The target was the PRC barrel domain of ribosome maturation factor RimM from Dehalococcoides mccartyi.

Target sequence: KGVYYDFQLIGLEVTDLSGNRIGQIKEILHMPSNDIYVSSYGAKEALIPAVKDVVKEINLQKGQVIIDPIPGL

Starting nanobody sequence: EVQLVESGGGLVQAGGSLRLSCAASGFTGRIDLMTWYRQAPGKEREWVAAITSDGIAFYADSVKGRFTISRDNSKNTVYLQMNSLKPEDTAVYYCNVVTRSRDGKGYEYWGQGTQVTVSS

The two are predicted to dock like this:
């Protein structure tokens, strides 16, 4: 439960709590502290810490990951 | 040689404020993610806040509204402004940096920590 293989996560659309698109997961970095999702949107790349308070939902059926950022855009 | 140096810790009364800094040196490129962790005696290390190179911030639920993470890319420095401090915020605060090489490998680096003590 709550454990996913990389191939299940790659390609998922990343959105914030309001439904705004952040990007799509292209890679997972497996760091000793925690996993980091590498999300791309065009030429932009965002590193998202895969921790409980940030990743609010992973929905494989919808192809979606919901995160809780404070926007810096 | 990569180096992370935290500063700004200290003793403060509940309700007070502190500003932590972490200066990163020896990096030969963009620092992709800067993170604060904390660890109280006898407890597991806790993720607190992180900020991307583009300035997107993430916060633990326990600190939202009280802590603000920011970074100065020209100085490779991350800051943690801690307001409305509570005794449960007492911990050693650690700076963490993640970088990516051109081949896509991730690298993680840790500072030595700075003590924050909040008295009631």
């Amino acid at each position: 439960k709550g454990v996913y293989y990389d191939f299940q996560l790659i390609g998922l659309e990343v959105t914030d709590l309001s439904g705004n698109r952040i990007g799509q997961i292209k890679e997972i970095l497996h760091m000793p502290s925690n996993d980091i999702y590498v999300s791309s949107y065009g030429a932009k790349e965002a590193l998202i810490p895969a921790v409980k308070d940030v990743v609010k939902e992973i929905n494989l059926q919808k192809g979606q990951v919901i995160i809780d950022p404070i926007p810096g855009l | 040689e990569v180096q992370l140096v935290e500063s700004g810790g200290g003793l403060v009364q509940a309700g007070g404020s502190l500003r932590l800094s972490c200066a990163a040196s020896g990096f030969t490129g963009r620092i992709d993610l800067m993170t604060w962790y904390r660890q109280a005696p006898g407890k597991e290390r806790e993720w607190v806040a992180a900020i991307t190179s583009d300035g997107i911030a993430f916060y633990a639920d326990s600190v939202k509204g009280r802590f603000t993470i920011s970074r100065d890319n020209s100085k490779n420095t991350v800051y943690l402004q801690m307001n409305s401090l509570k005794p449960e915020d007492t911990a050693v605060y650690y700076c963490n940096v993640v970088t990516r090489s051109r081949d896509g490998k991730g690298y993680e680096y840790w500072g030595q920590g700075t003590q924050v003590t909040v008295s009631s």

Every structure and every effect on binding described here was computed rather than measured.

In the variant with binder edits F58→I and E108→K, the predicted interaction with the target was greatly weakened. In CDR2, F58 had rested on a hydrophobic patch formed by target I48, P49, V54, I67 and P69, while E108 in CDR3 had hydrogen-bonded to target S33. The variant could not be placed reliably on the target, so its contacts were unknown. The starting design was kept.

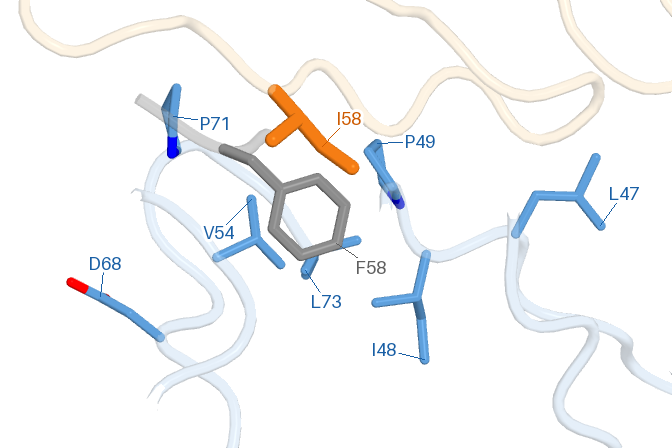
Binder edit F58→I near target I48, P49 and V54, with the old side chain in gray, the new one in orange and target residues in blue. Only one of the repeated predictions is pictured each time, with dashes for its possible hydrogen bonds; only those that persist from model to model count as bonds in the text.

Judged against the starting design, the variant with G106→M and E108→F had a looser predicted hold and was dropped. M106 reached target L29 and L47, and F108 still lay against target M31 and P32. However, phenylalanine could not reproduce the glutamate's hydrogen bonds to target S33, and binder Y37 lost its bond to that serine too. These polar losses may have outweighed the added packing.

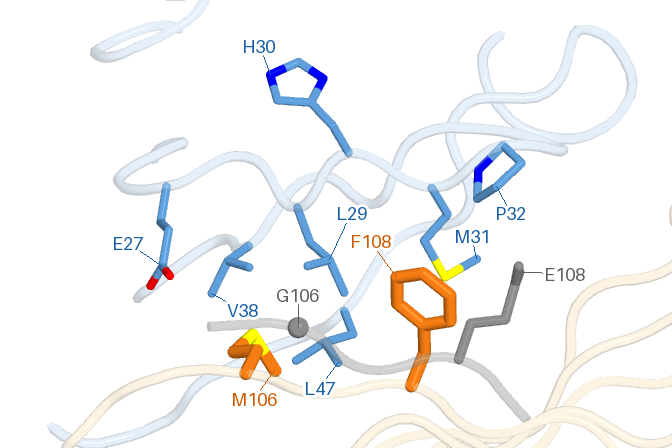
Binder edits E108→F and G106→M near target L29, M31, P32 and L47.

Compared with the starting design, G55→Y with G106→P gave stronger predicted binding. Both glycines had only grazed the target. Y55 lay against target L73 and formed a backbone hydrogen bond with target G72, while P106 covered target L29 and M31. Added hydrophobic contact and stiffer loops plausibly helped, though neither edit was tested alone. This became the best design so far.

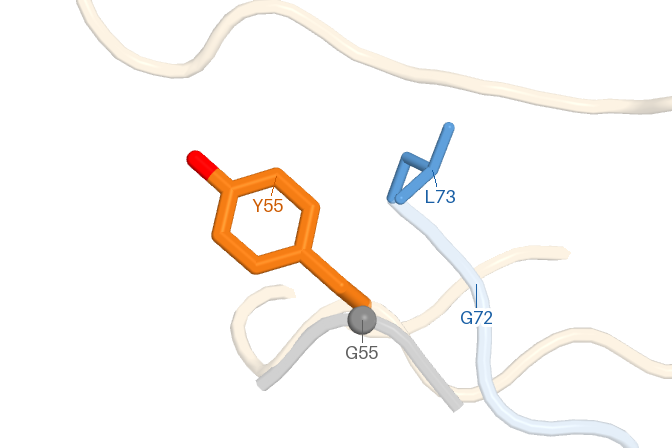
Binder edit G55→Y beside target G72 and L73.

Applied to this new binder, G104→Y and P106→I were predicted to be detrimental and were not kept. Y104 found no lasting contact, and I106 touched the same target residues as the proline. Nearby, binder R100 lost its contact with target L29 and its salt bridge to target E45, suggesting a shift in CDR3.

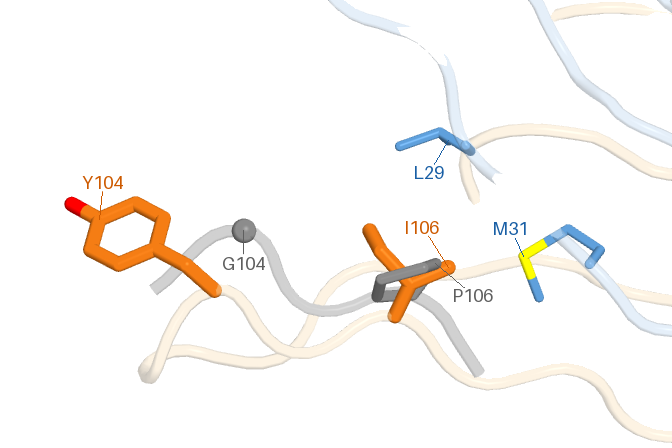
Binder edits P106→I and G104→Y with target L29 and M31.

Next came Y55→L and I56→V. Predicted affinity was roughly maintained, and the best design so far stayed unchanged. L55 kept the backbone bond to target G72 but gave up packing on target L73, which binder T68 now contacted. Position 56 only brushed the target with either side chain, which may explain why shortening it was tolerated.

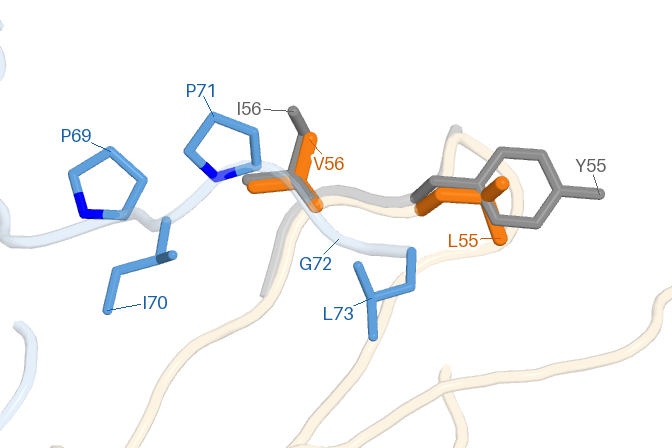
Binder edits Y55→L and I56→V along target P69 to L73.

In the variant with Y55→L and K105→R, the modelled interaction was essentially preserved, and neither edit was adopted. Position 105 had no stable target contact before or after. This time L55 lost the bond to target G72 and only grazed target L73, suggesting that the tyrosine's contacts were dispensable.

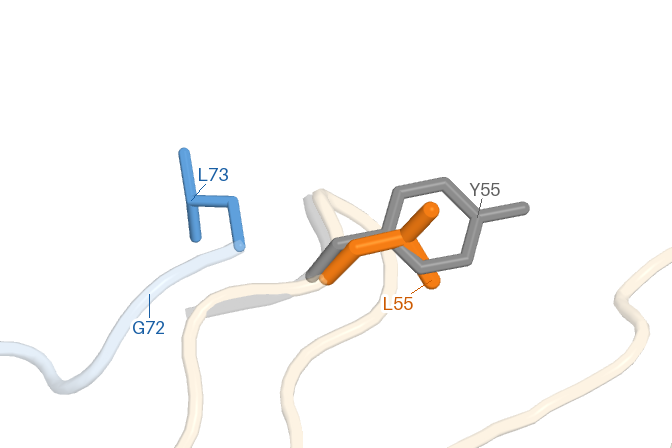
Binder edit Y55→L beside target G72 and L73.

Against the best design so far, the variant with F58→L and P106→D had a looser predicted hold and was set aside. The smaller L58 no longer reached target I48. D106 lost contact with target M31 and placed a negative charge near target E27. Poorer hydrophobic coverage, charge repulsion or both could have been responsible.

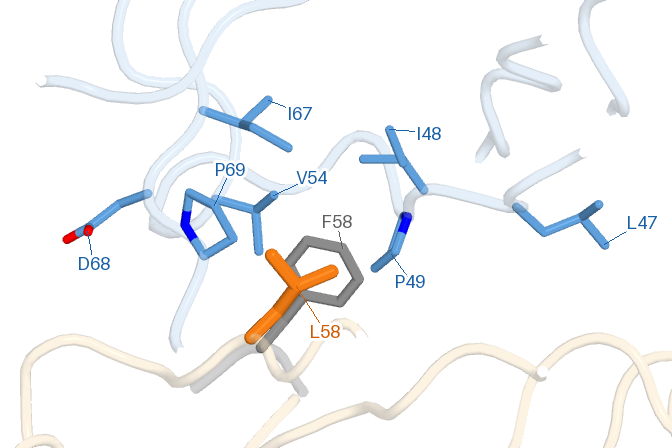
Binder edit F58→L among target I48, P49, V54 and P69.

R100→K with P106→L gave weaker computed binding than the best design so far, which was retained. Leucine preserved the contacts with target L29 and M31. Arginine had bridged target E27 and E45 while leaning on target L29, whereas lysine kept only the E27 salt bridge. Arginine's broad guanidinium group may span the two acids better, although losing proline's rigidity could also have mattered.

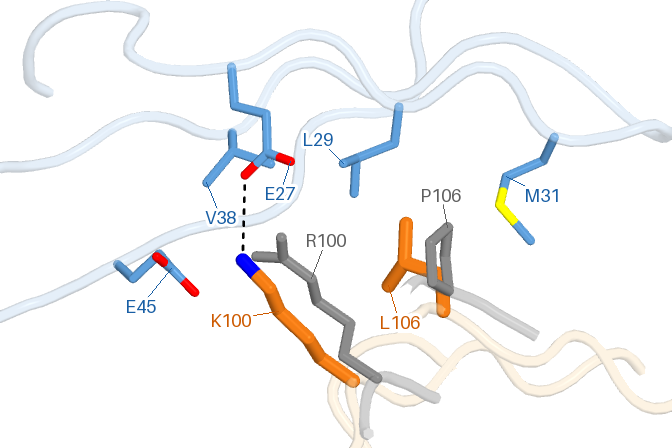
Binder edits R100→K and P106→L near target E27, L29, M31 and E45.

Together, Y55→N, A57→W, R100→K and G104→R were predicted to impair binding and were discarded. W57 added packing along target I70 to L73, but N55 lost the tyrosine's backbone bond and packing, and R104 found no steady partner. K100 kept both salt bridges here, so the contacts did not clearly explain the decline.

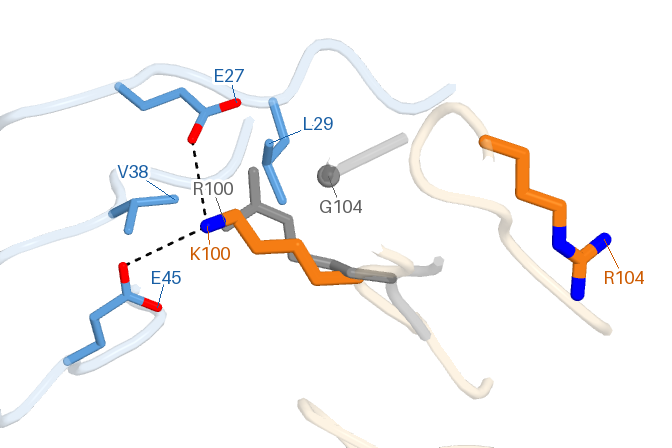
Binder edits R100→K and G104→R with target E27, L29, V38 and E45.

The next edits were A50→W and F58→V. Predicted affinity worsened sharply, and both were dropped. No reliable bound arrangement emerged. Binder A50 had sat just within reach of target P49, so tryptophan may have crowded the interface, while valine was probably too short to cover the patch beneath F58.

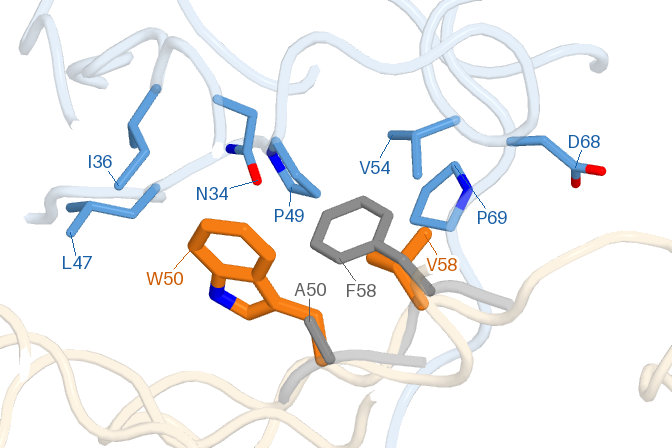
Binder edits F58→V and A50→W near target L47, P49, V54 and P69.

With A57→Y and V98→K, the predicted interaction was about the same, and the edits were not carried forward. Y57 kept the backbone bond to target I70 and added packing from I70 to G72. K98 gained contact with target M31 and a hydrogen bond to target S33. Losses may have offset these gains, since binder Y55 left target L73 and binder R100 lost its salt bridge to target E27.

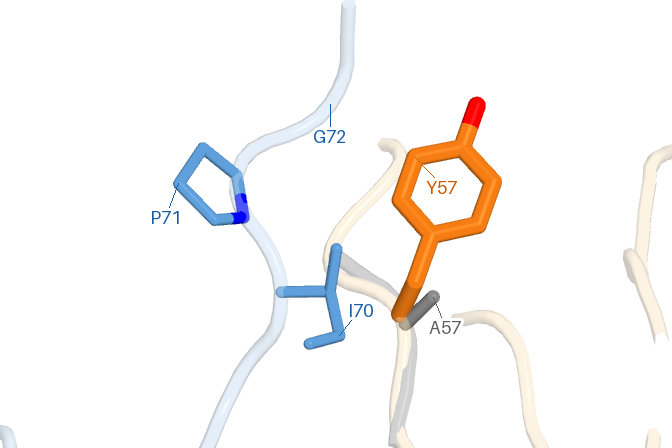
Binder edit A57→Y beside target I70, P71 and G72.

Judged against the best design so far, the variant with A50→L, T52→W, P106→Y and Y107→F had a far looser predicted hold and was rejected. L50 met target P49, W52 covered target A46 to I48, and Y106 hydrogen-bonded to target E45, while F107 made no lasting contact. Meanwhile, binder L33, Y55 and F58 lost contact with target I36, L73 and I48, respectively. The added bulk may have unseated the existing interface.

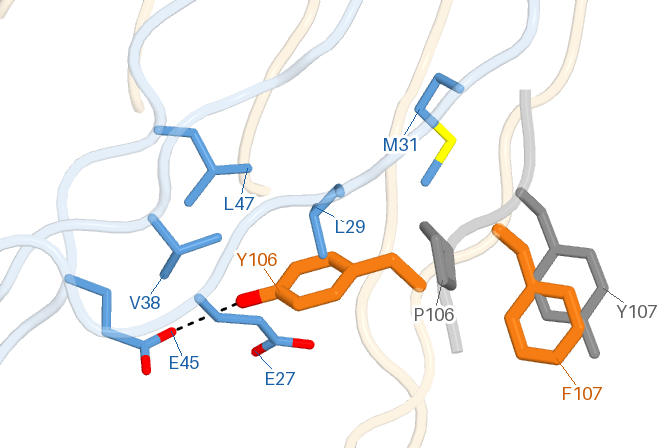
Binder edits P106→Y and Y107→F with target L29, V38, E45 and L47.

T52→I, D54→W, Y55→W and R100→N gave weaker predicted binding than the best design so far and were not retained. I52 packed against target A46 and L47, W54 spread over target Y41 and K44 to A46, and W55 kept the backbone bond to target G72. The short, neutral N100 lost both of arginine's salt bridges, a cost that plausibly exceeded any gain in CDR2.

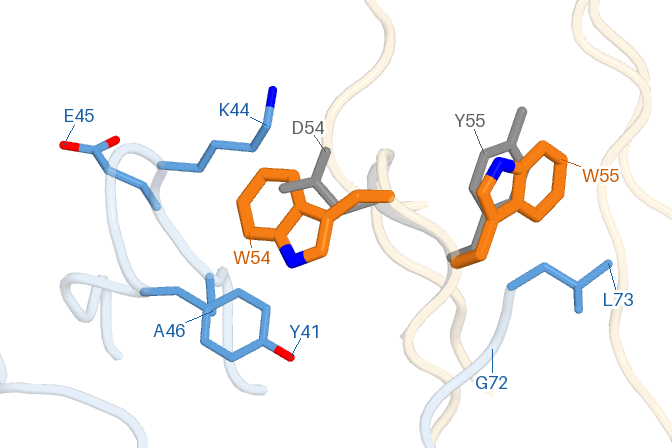
Binder edits Y55→W and D54→W near target Y41, K44, A46 and G72.

Applied to CDR1, G29→Y and D32→E were predicted to benefit binding, making this the best design so far. Y29, like the glycine, had no steady target contact. The longer E32 rested on target L47, which aspartate had only brushed. In CDR2, binder D54 gained a salt bridge to target K44 and binder I56 met target Y41, so part of the benefit may have been indirect.

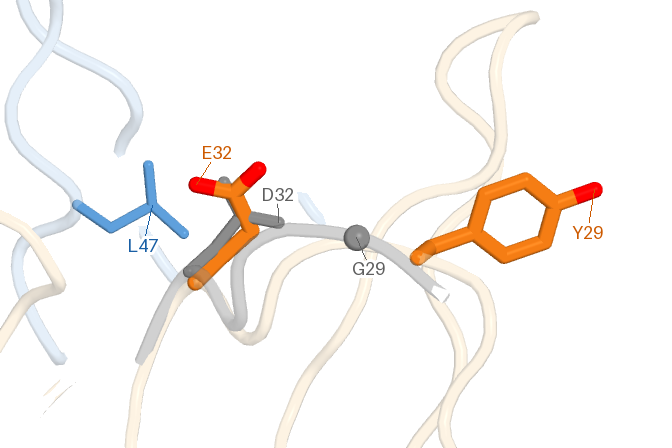
Binder edits D32→E and G29→Y with target L47.

L33→N, T52→V, I56→Q and F58→Y followed. Modelled affinity fell steeply, and none was kept. N33 still touched target I36, V52 met target L47, and Q56 traded target Y41 for A46. Y58 hydrogen-bonded to the backbone of target L47 but lost contact with target I48. Binder A57 also lost its backbone bond to target I70, and binder D54 its salt bridge. Placing polar groups against largely hydrophobic surfaces was a likely cause.

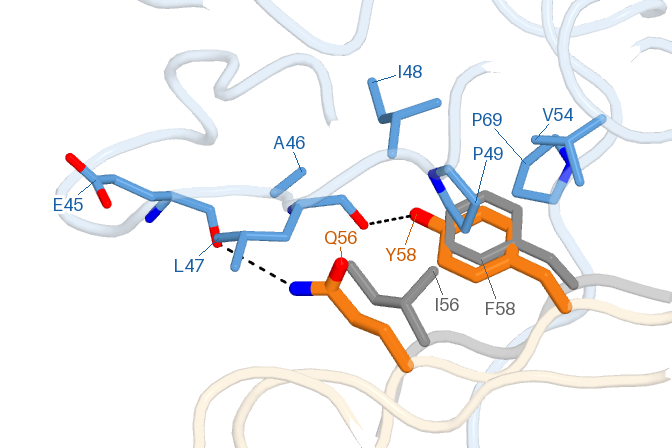
Binder edits F58→Y and I56→Q near target A46, L47, I48 and P49.

In the variant with T52→N, D54→P, I56→M and T99→D, the predicted interaction was strengthened, and all four edits were carried forward. N52 hydrogen-bonded to the backbone of target L47, a residue that threonine had scarcely reached. P54 exchanged the salt bridge for packing on target Y41 and A46, and the flexible M56 reached both of these and target I22. Position 99 still had no stable contact. A closer fit of CDR2 probably explained the gain, though no single edit could be credited.

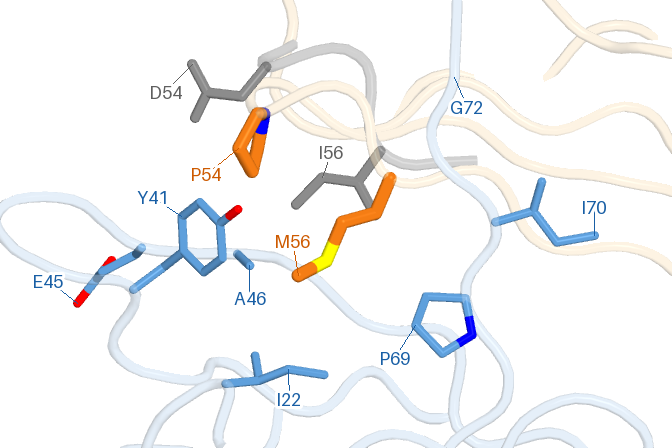
Binder edits I56→M and D54→P near target I22, Y41 and A46.

Against that design, the variant with I51→M, Y55→H, A57→D and R100→K had a looser predicted hold and was not adopted. D57 kept the backbone bond to target I70, but neither M51 nor H55 engaged the target, and binder S70 and R71 lost their contacts with target L73. K100 retained both salt bridges but lacked arginine's packing on target L29 and V38. Release of the target's C-terminal end and reduced packing at position 100 may both have contributed.

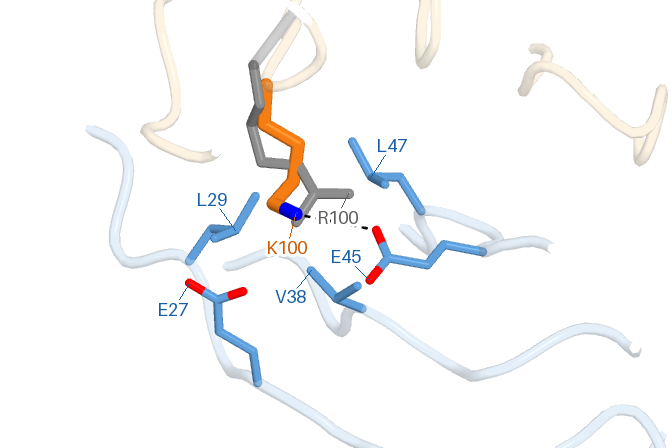
Binder edit R100→K among target E27, L29, V38 and E45.

The best design overall carried G29→Y, D32→E, T52→N, D54→P, G55→Y, I56→M, T99→D and G106→P, and was predicted to bind far better than the starting nanobody.

Final sequence: EVQLVESGGGLVQAGGSLRLSCAASGFTYRIELMTWYRQAPGKEREWVAAINSPYMAFYADSVKGRFTISRDNSKNTVYLQMNSLKPEDTAVYYCNVVDRSRDGKPYEYWGQGTQVTVSS

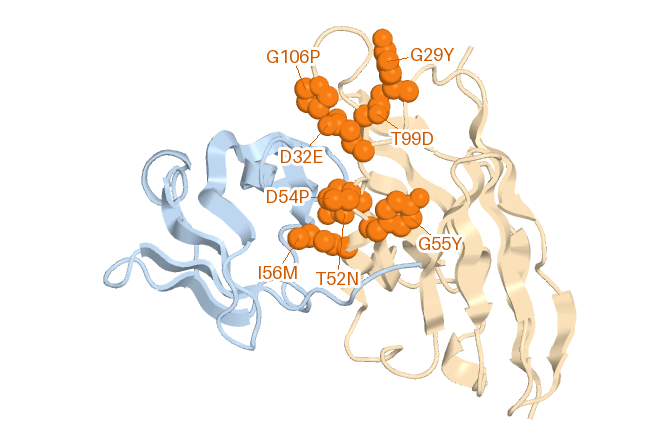
The whole final complex, with the target in pale blue, the binder in pale orange and side chains that differ from the start as orange spheres.

Because edits always came in groups, the preferences at individual positions remained inferences. The predictions favored a hydrophobic center, with binder F58 and W47 covering the patch around target P49 and V54, binder L33 on target I36 and L47, and a small residue at binder position 50. In CDR2, they favored N52 bonding to the target backbone, with nonpolar P54 and M56 against target Y41 and A46. Backbone bonds from binder positions 55, 57 and 71 held the target's C-terminal end, although leucine at 55 and tyrosine at 57 were tolerated.

In CDR3, the predictions favored arginine at 100, combining packing with salt bridges to target E27 and E45, and proline at 106 on target L29 and M31. They also favored glutamate at 108, which joined binder Y37 in hydrogen-bonding to target S33. Every variant that replaced binder F58, R100, P106 or E108, or enlarged A50, had weaker predicted binding, so these were the edits to avoid, even when new contacts formed elsewhere.